The target was a Mut7-C RNAse domain-containing protein.

Target sequence: MKFLADSMLGSLAKWLRILGYDTLYFPNMEDSELARLAMKEGRVLLTRDQELARRKGLKALLIKSEKLQEQITQVFRELNLEKKNPFSRCPVCNTPLQPVDKEAVRGRVPAYVFETQDSFSICPGCQRIYWRGTHWQKMNETINHWIL

Starting minibinder sequence: NREREKEAIFRSYESLHNEVASVGAENMTPAQVREFKARLEAIMARVKALGVSELDMHAAFPMNPPEDLMIELDRAQ

Folding the sequences together gives this model.
């Protein structure tokens, strides 16, 4: 299942990407273009705008809460989503991550991180580098608690 | 707009993270360490002022959390 998030749902879009779901987010795109893109690509449009969610021929989910945790819970519960490959997709640009050799990231991450981490991933779309720091453990615990 | 303000904060954090990585802990002067710490604290103050949830904070800093960057700066002293 693939998603398109409207301008009000940037954090939800990032979290869905973290959870392994292909999620587009274009904060400056107009509603008519969002609807066309969602229909063209078979994406579920995530929106807090009731009028947009009701458009004919559009697969949409009206997001009820302003709170991110409640938004994530709603999406998983209402769409019957399963745990996918968390941390496999760039939360910033939506591109699948690839492993990268540790020596290739020397000088591109903080020295403490380089010294303490053995495995790195890179986004080929935006060149951001990721690793399994303390926030990965916290995020993984959250995923297991809220979704499973 | 909260989403635009979050984006501005994220860009500020990315810039700081990249500067710290580029300089390297062993090459930082005490003045640079103080400067970088002050910038990180200002970024975190903006995050708190925006009322960002813990989940949103983790998504906001995808390049590893500010805690690990603070450890880097503490080691450079």
């Amino acid at each position: 299942m693939k998603f398109l998030a409207d301008s009000m749902l940037g954090s939800l879009a990032k979290w869905l990407r973290i959870l392994g779901y292909d999620t587009l987010y274009f904060p400056n795109m107009e509603d008519s273009e969002l609807a066309r893109l969602a229909m063209k690509e078979g994406r579920v449009l995530l929106t807090r705008d009731q009028e947009l969610a009701r458009r004919k021929g559009l697969k949409a989910l009206l997001i009820k809460s302003e709170k991110l945790q409640e938004q994530i819970t709603q999406v998983f519960r209402e769409l019957n989503l399963e745990k996918k490959n968390p941390f496999s997709r760039c939360p910033v640009c939506n591109t699948p991550l690839q492993p990268v050799d540790k020596e290739a990231v020397r000088g591109r991450v903080p020295a403490y991180v380089f010294e303490t981490q053995d495995s790195f991933s890179i986004c080929p779309g935006c060149q951001r580098i990721y690793w399994r720091g303390t926030h990965w453990q916290k995020m993984n615990e959250t995923i297991n608690h809220w979704i499973l | 707009n909260r989403e635009r303000e979050k984006e501005a904060i994220f860009r500020s954090y990315e810039s700081l993270h990249n500067e710290v990585a580029s300089v390297g802990a062993e090459n930082m002067t005490p003045a640079q360490v103080r400067e970088f710490k002050a910038r990180l604290e200002a970024i975190m103050a903006r995050v708190k002022a925006l009322g960002v949830s813990e989940l949103d904070m983790h998504a906001a800093f995808p390049m590893n959390p500010p805690e690990d960057l603070m450890i880097e700066l503490d080691r450079a002293q």

All structures and binding effects described here were computed, and none was measured.

Step 1 made E14D and R75G in the starting binder, the first reference, and the pair appeared to leave predicted affinity lower. Binder E14, in helix 1, had formed a salt bridge with target R128, while R75, in helix 4, had paired with target E115 and rested on Y112. The variant could not be placed with confidence. Shortening one side chain and removing the other may have cost both salt bridges, but the effects were not separated.

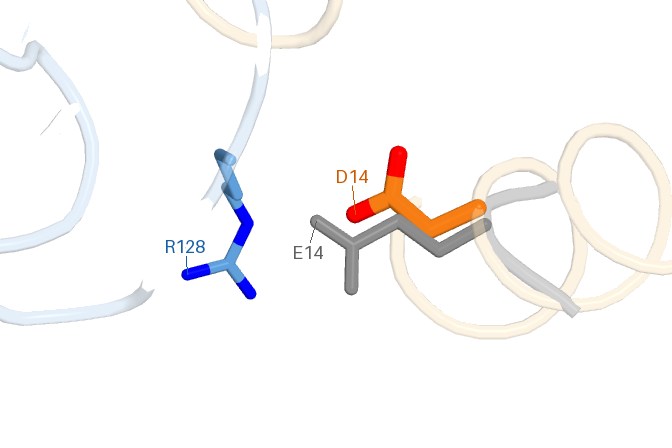
E14D overlaid on the reference pose near target R128, with the old side chain gray, the new one orange and the target blue. The close-ups each come from a single predicted structure, whose polar contacts are dashed; the text counts only contacts that most of the models share.

In step 2, the binder bearing A21V was predicted to hold the target far better than the reference. Alanine at this helix 1 position had reached only target V109, whereas valine also met R108 and P110. Its branched, nonpolar side chain probably filled space against this target loop. The variant became the reference.

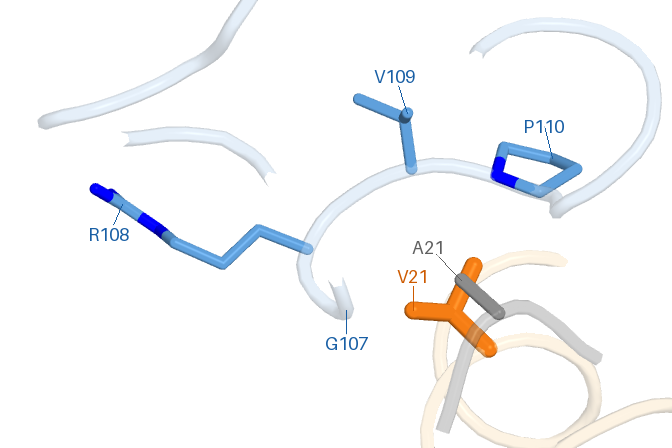
A21V beside target G107, R108, V109 and P110.

Step 3 combined N1I and E72R, which were computed to be strongly detrimental to binding. Binder N1 had only grazed target M8, but E72, in helix 4, had hydrogen-bonded to the backbone of target A111 and Y112. No reliable pose emerged for the variant. Those target residues begin a helix, where exposed backbone NH groups favor an acidic partner, so arginine was the likelier cause, though it was not tested alone.

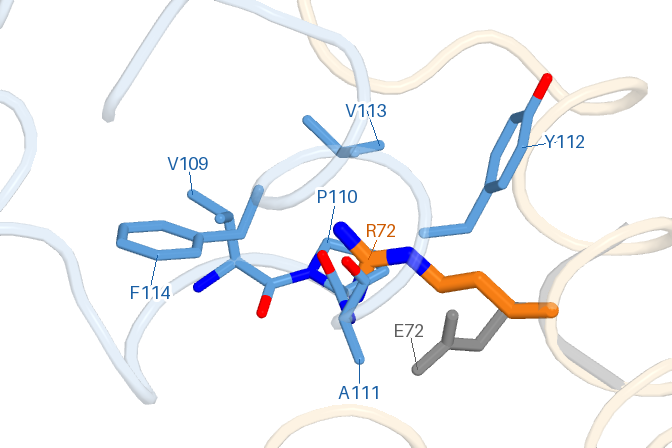
E72R overlaid on the reference pose beside target V109 through F114.

In step 4, the V21F and H58Y mutations decreased modelled affinity. Binder F21 retained target V109 and P110 but lost R108. In helix 3, Y58 kept the histidine's contacts with target W15, H135 and M139 and added K138, while binder F61 gained a backbone hydrogen bond to target H135. Either ring may have been too bulky for its site despite these additions.

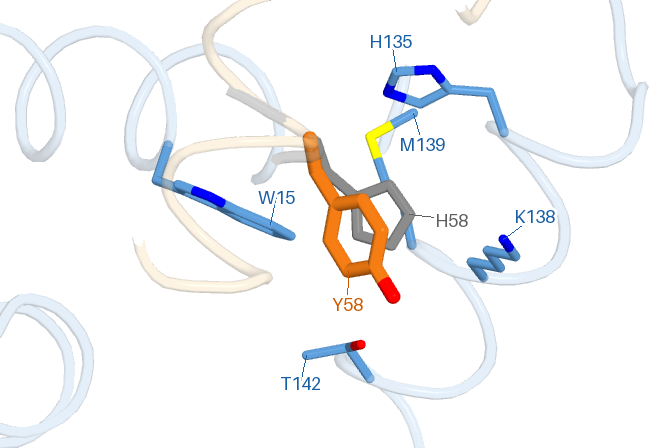
H58Y among target W15, H135, K138, M139 and T142.

Step 5 examined E3Y with I71K. Predicted binding was diminished. Binder E3, in helix 1, had lain against target M8 and G10 and hydrogen-bonded to S11, including its backbone. Tyrosine touched target G10 and Y25 without those bonds, and binder K6 also lost its bond to target S11. Binder position 71 still met target Y112 as lysine, which made the missing hydrogen bonds the more evident explanation.

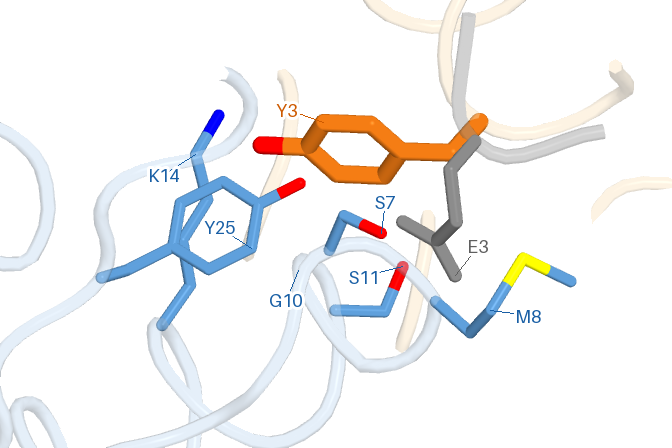
E3Y near target M8, G10, S11 and Y25.

Step 6 introduced E7V and F10R into helix 1, and these seemed to leave computed affinity much lower. Valine removed the salt bridge from binder E7 to target K14. Arginine replaced a phenylalanine that had brushed target K14 and V92, putting a positive charge near that same lysine. Together they probably turned an attraction into a repulsion.

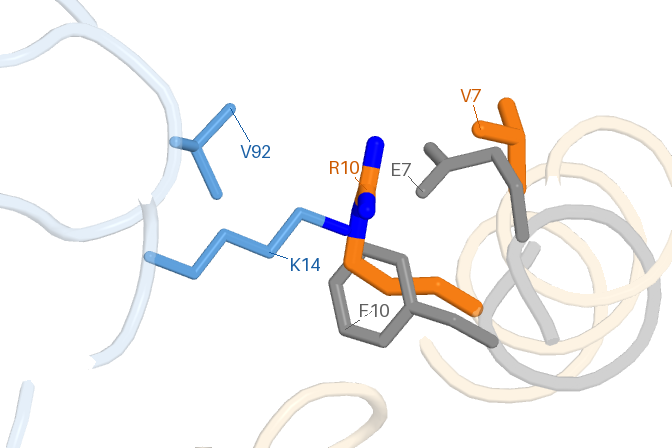
F10R and E7V near target K14 and V92.

In step 7, the binder carrying E3R alone was predicted to bind less well than the reference. Arginine gave up the hydrogen bonds to target S11 and only skimmed S7, Y25, P27 and N28. Binder K6 lost its bond to target S11, and binder E7 its salt bridge with target K14, suggesting that the charge reversal unsettled neighboring contacts too.

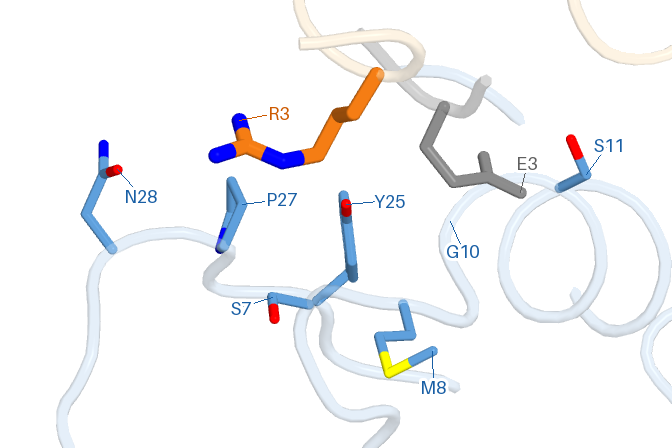
E3R near target S7, S11, Y25, P27 and N28.

E3W, in step 8, was likely detrimental to binding according to the computation. Tryptophan lay against target S11, but the hydrogen bonds to that residue from binder positions 3 and 6 were gone. Tyrosine, arginine and tryptophan had all lost these bonds, consistent with a site that preferred a carboxylate acceptor to a larger side chain.

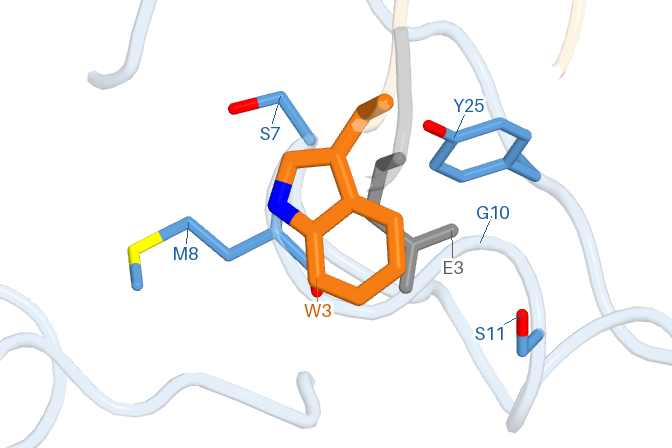
E3W beside target M8, G10, S11 and Y25.

In step 9, D56E and E72D together increased predicted affinity. Binder D56, in helix 3, had rested on target L68, whereas E56 only brushed L68 and S11. Binder D72 lay against target Y112 without the glutamate's backbone hydrogen bonds in this model, and binder A59 gained contact with target S11. Both mutations preserved charge, and the contacts did not clearly explain the gain. Both were carried into the new reference.

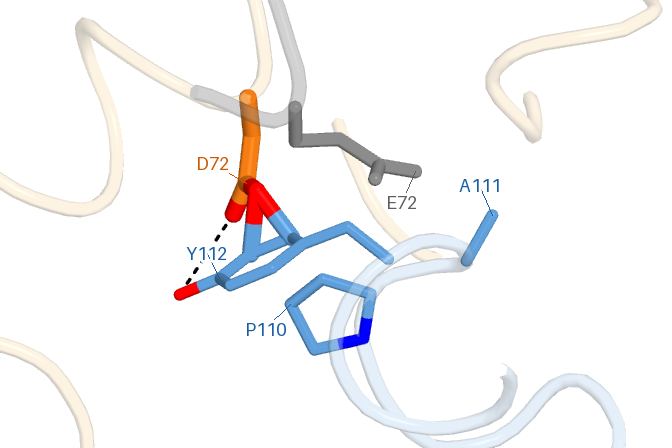
E72D beside target P110, A111 and Y112.

Step 10 tested E14W with H58W. Modelled binding was weakened. Binder W14 lost the salt bridge to target R128 and scarcely reached it. Binder W58 spread beyond target W15 and M139 to H135, K138 and T142, and binder M63 gained a backbone hydrogen bond to target W131. The lost charge pair, crowding at position 58, or both may have outweighed the wider contact.

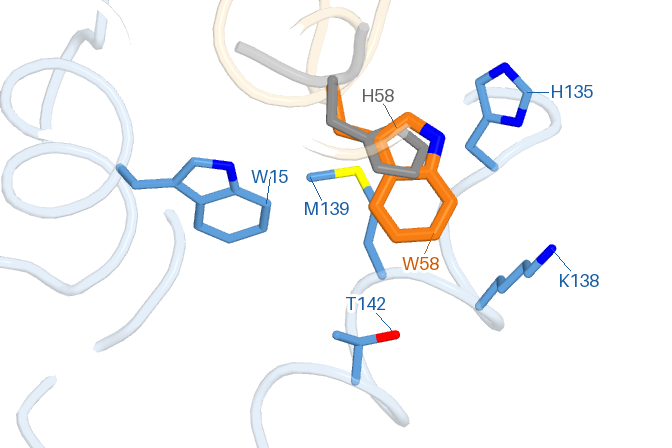
H58W among target W15, H135, K138, M139 and T142.

Step 11 made L55F and P65S, which appeared to leave predicted affinity about where it was. In helix 3, binder F55 kept the backbone hydrogen bond to target W15 and the contacts with W15, L68 and Q69, exchanging W146 for I72 and T142. In the following loop, serine made less contact with target H135 than proline had. The mutations may have been tolerated individually or may have offset each other, and neither was kept.

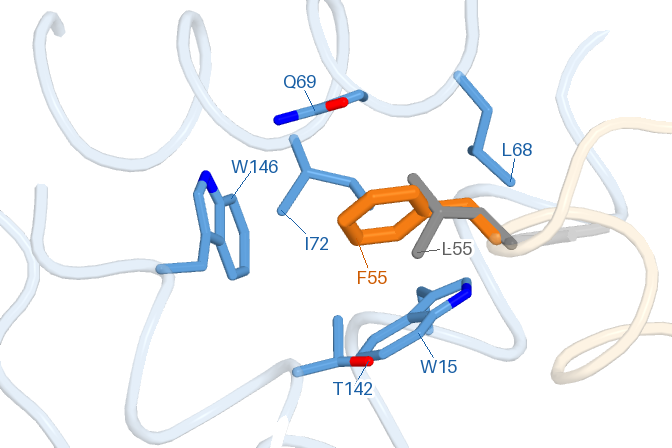
L55F among target W15, L68, Q69, I72, T142 and W146.

In step 12, the binder bearing K6S and N64G was computed to bind better than the reference. Binder S6 gave up the lysine's hydrogen bond to target S11, while binder E3 gained one and settled against target G10 and S11. In the loop, binder N64 had leaned on target W131, whereas glycine only grazed H135. Glycine may have allowed a more comfortable backbone conformation, though this step did not isolate it. The double mutant became the reference.

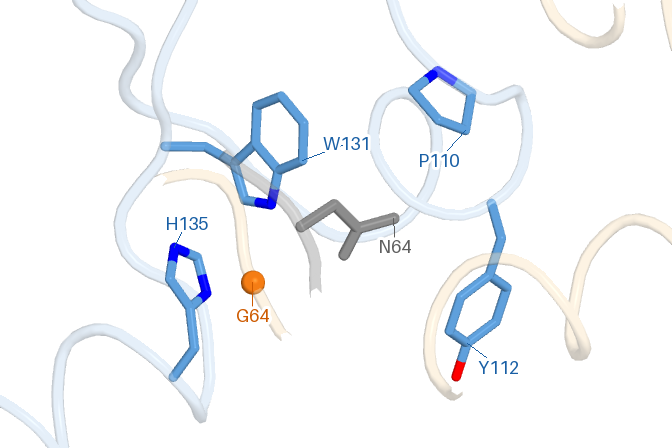
N64G near target P110, Y112, W131 and H135.

M63K, in step 13, was predicted to be highly detrimental to binding. This binder loop methionine had lain against target Y130 and W131, and with lysine the complex had no dependable pose. Placing a charge where a nonpolar side chain had covered the aromatic patch probably carried a large desolvation cost.

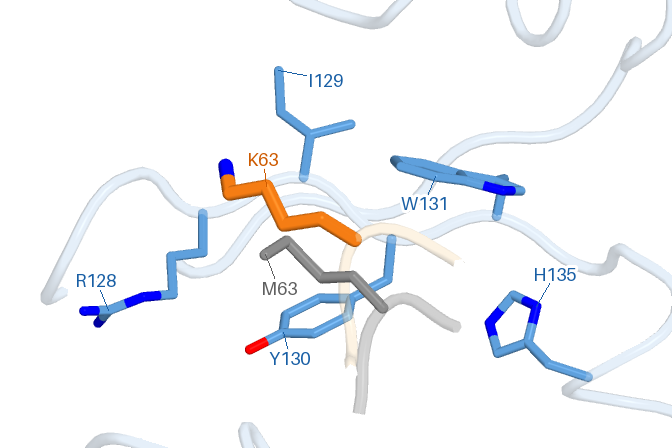
M63K overlaid on the reference pose near target R128, Y130, W131 and H135.

In step 14, D72W did not appreciably alter modelled affinity. In the current reference, binder D72 hydrogen-bonded to the backbone of target A111 and Y112. Tryptophan lost those bonds and rested on target P110 and Y112, while binder I71 and R75 lost contact with that tyrosine. New nonpolar packing may have roughly repaid the losses. Aspartate was retained.

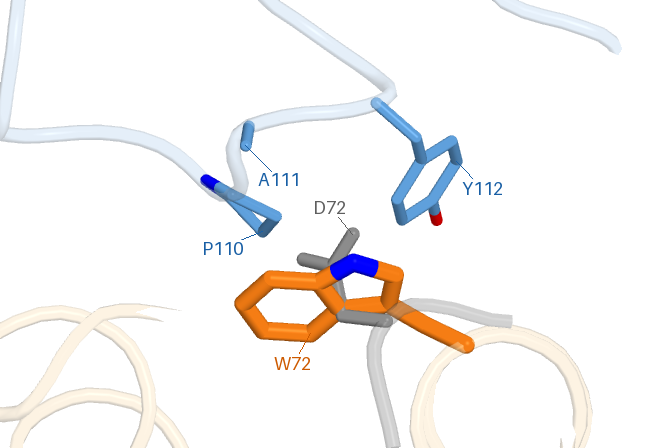
D72W beside target P110, A111 and Y112.

Step 15 examined H58A with A59V in helix 3. Predicted binding was enhanced. Binder A58 still met target W15 and M139 but no longer K138, and V59 met target S11 and K14 as alanine had. Elsewhere, binder M63, D68 and D72 gained contacts with target R128, V113 and A111, respectively. Redistributing bulk along the helix may have let the binder seat better, although neither mutation could be credited alone. Both entered the reference.

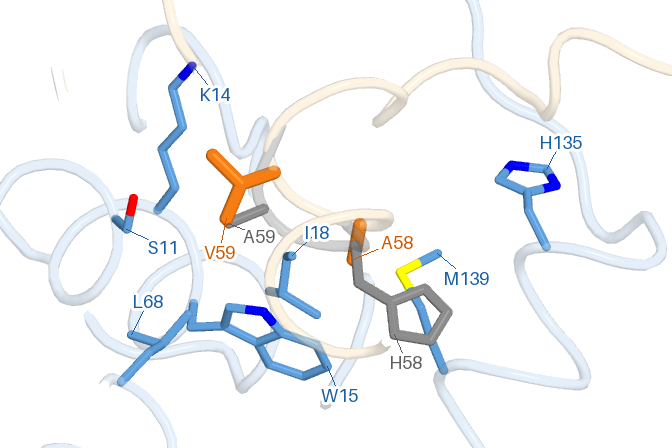
H58A and A59V near target S11, K14, W15 and M139.

Step 16 introduced V59R and L69I, which seemed to leave computed affinity lower. Binder R59 still touched target K14 but brought a like charge close to it, and binder L55 lost contact with target Q69. In helix 4, isoleucine met target P110 just as leucine had, so repulsion at position 59 was the more plausible cause.

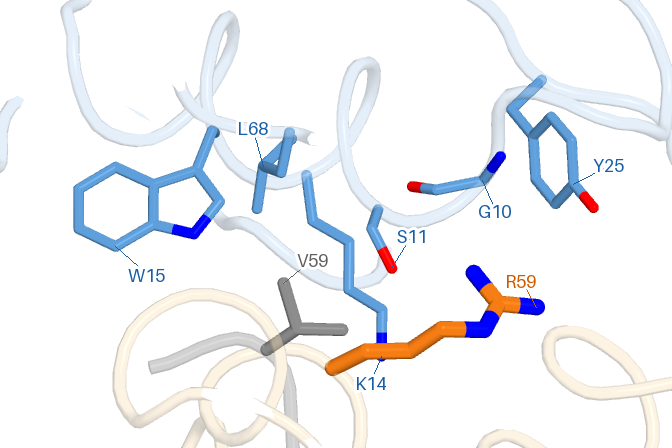
V59R near target S11, K14, W15 and L68.

In step 17, the binder carrying M63L and G64N was predicted to bind far worse than the reference. Leucine kept the methionine's contacts with target R128 and Y130, and the restored asparagine returned to target W131. Farther along, binder D68, L69 and D72 lost their packing against target V113, P110 and A111, respectively. The altered loop may have shifted helix 4.

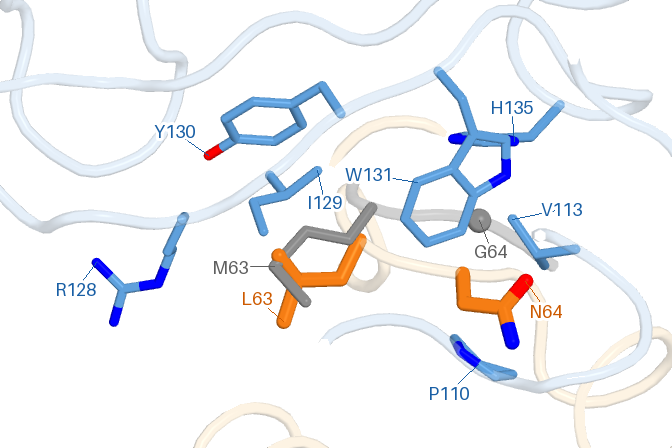
M63L and G64N near target P110, V113, R128, Y130 and W131.

M63L alone, in step 18, was computed to be roughly neutral for binding. Leucine stayed against target Y130 but lost R128, and binder P62, D68 and D72 also shed some packing. The position thus seemed to accept another nonpolar side chain. This pointed to G64N, alone or in combination with leucine, as the source of the large drop in step 17. The reference was unchanged.

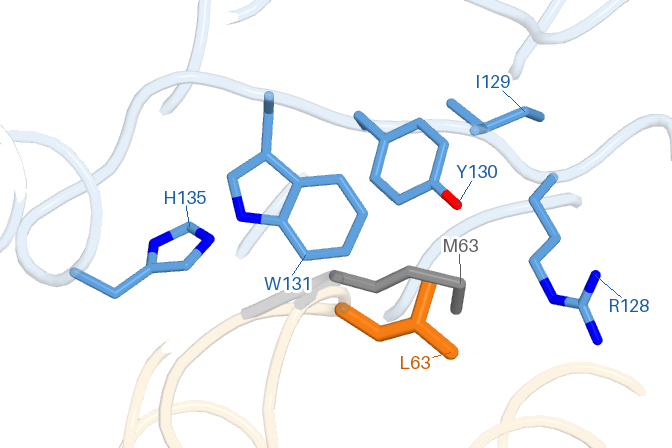
M63L beside target R128, Y130, W131 and H135.

The best design in the series was the reference set in step 15, carrying K6S, A21V, D56E, H58A, A59V, N64G and E72D. It was predicted to bind far better than the starting binder, and its interface was modelled with confidence.

Final sequence: NRERESEAIFRSYESLHNEVVSVGAENMTPAQVREFKARLEAIMARVKALGVSELEMAVAFPMGPPEDLMIDLDRAQ

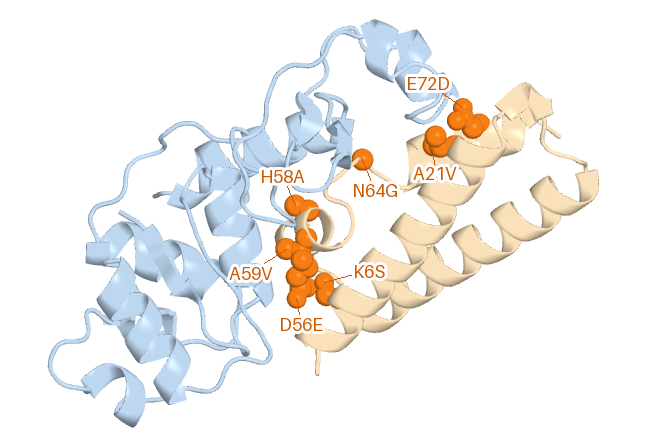
The whole final complex, with the target pale blue, the binder pale orange and the side chains that differ from the start shown as orange spheres.

Overall, the predictions favored nonpolar packing supported by well-placed acidic residues. The clearest single gain came from valine at binder position 21, against target R108, V109 and P110. Binder position 63 was suited by methionine or leucine beside target Y130, and position 55 held a large hydrophobic residue against target W15, L68 and Q69. Alanine at 58 and valine at 59 were favored as a pair, and glycine appeared preferable to asparagine at loop position 64.

Among polar contacts, the predictions favored glutamate at binder position 3 to hydrogen-bond with target S11. The best design also kept binder E7, E14 and R75 paired with target K14, R128 and E115, respectively. Binder D72 capped the target helix beginning at A111, although tryptophan served about as well there. The predictions argued against positive charge at binder positions 3 and 63, and against tryptophan at 3. With less certainty, since these mutations came in pairs, they also disfavored arginine near target K14 or at binder position 72, larger aromatic rings at binder positions 21 and 58, and removal of the salt bridges.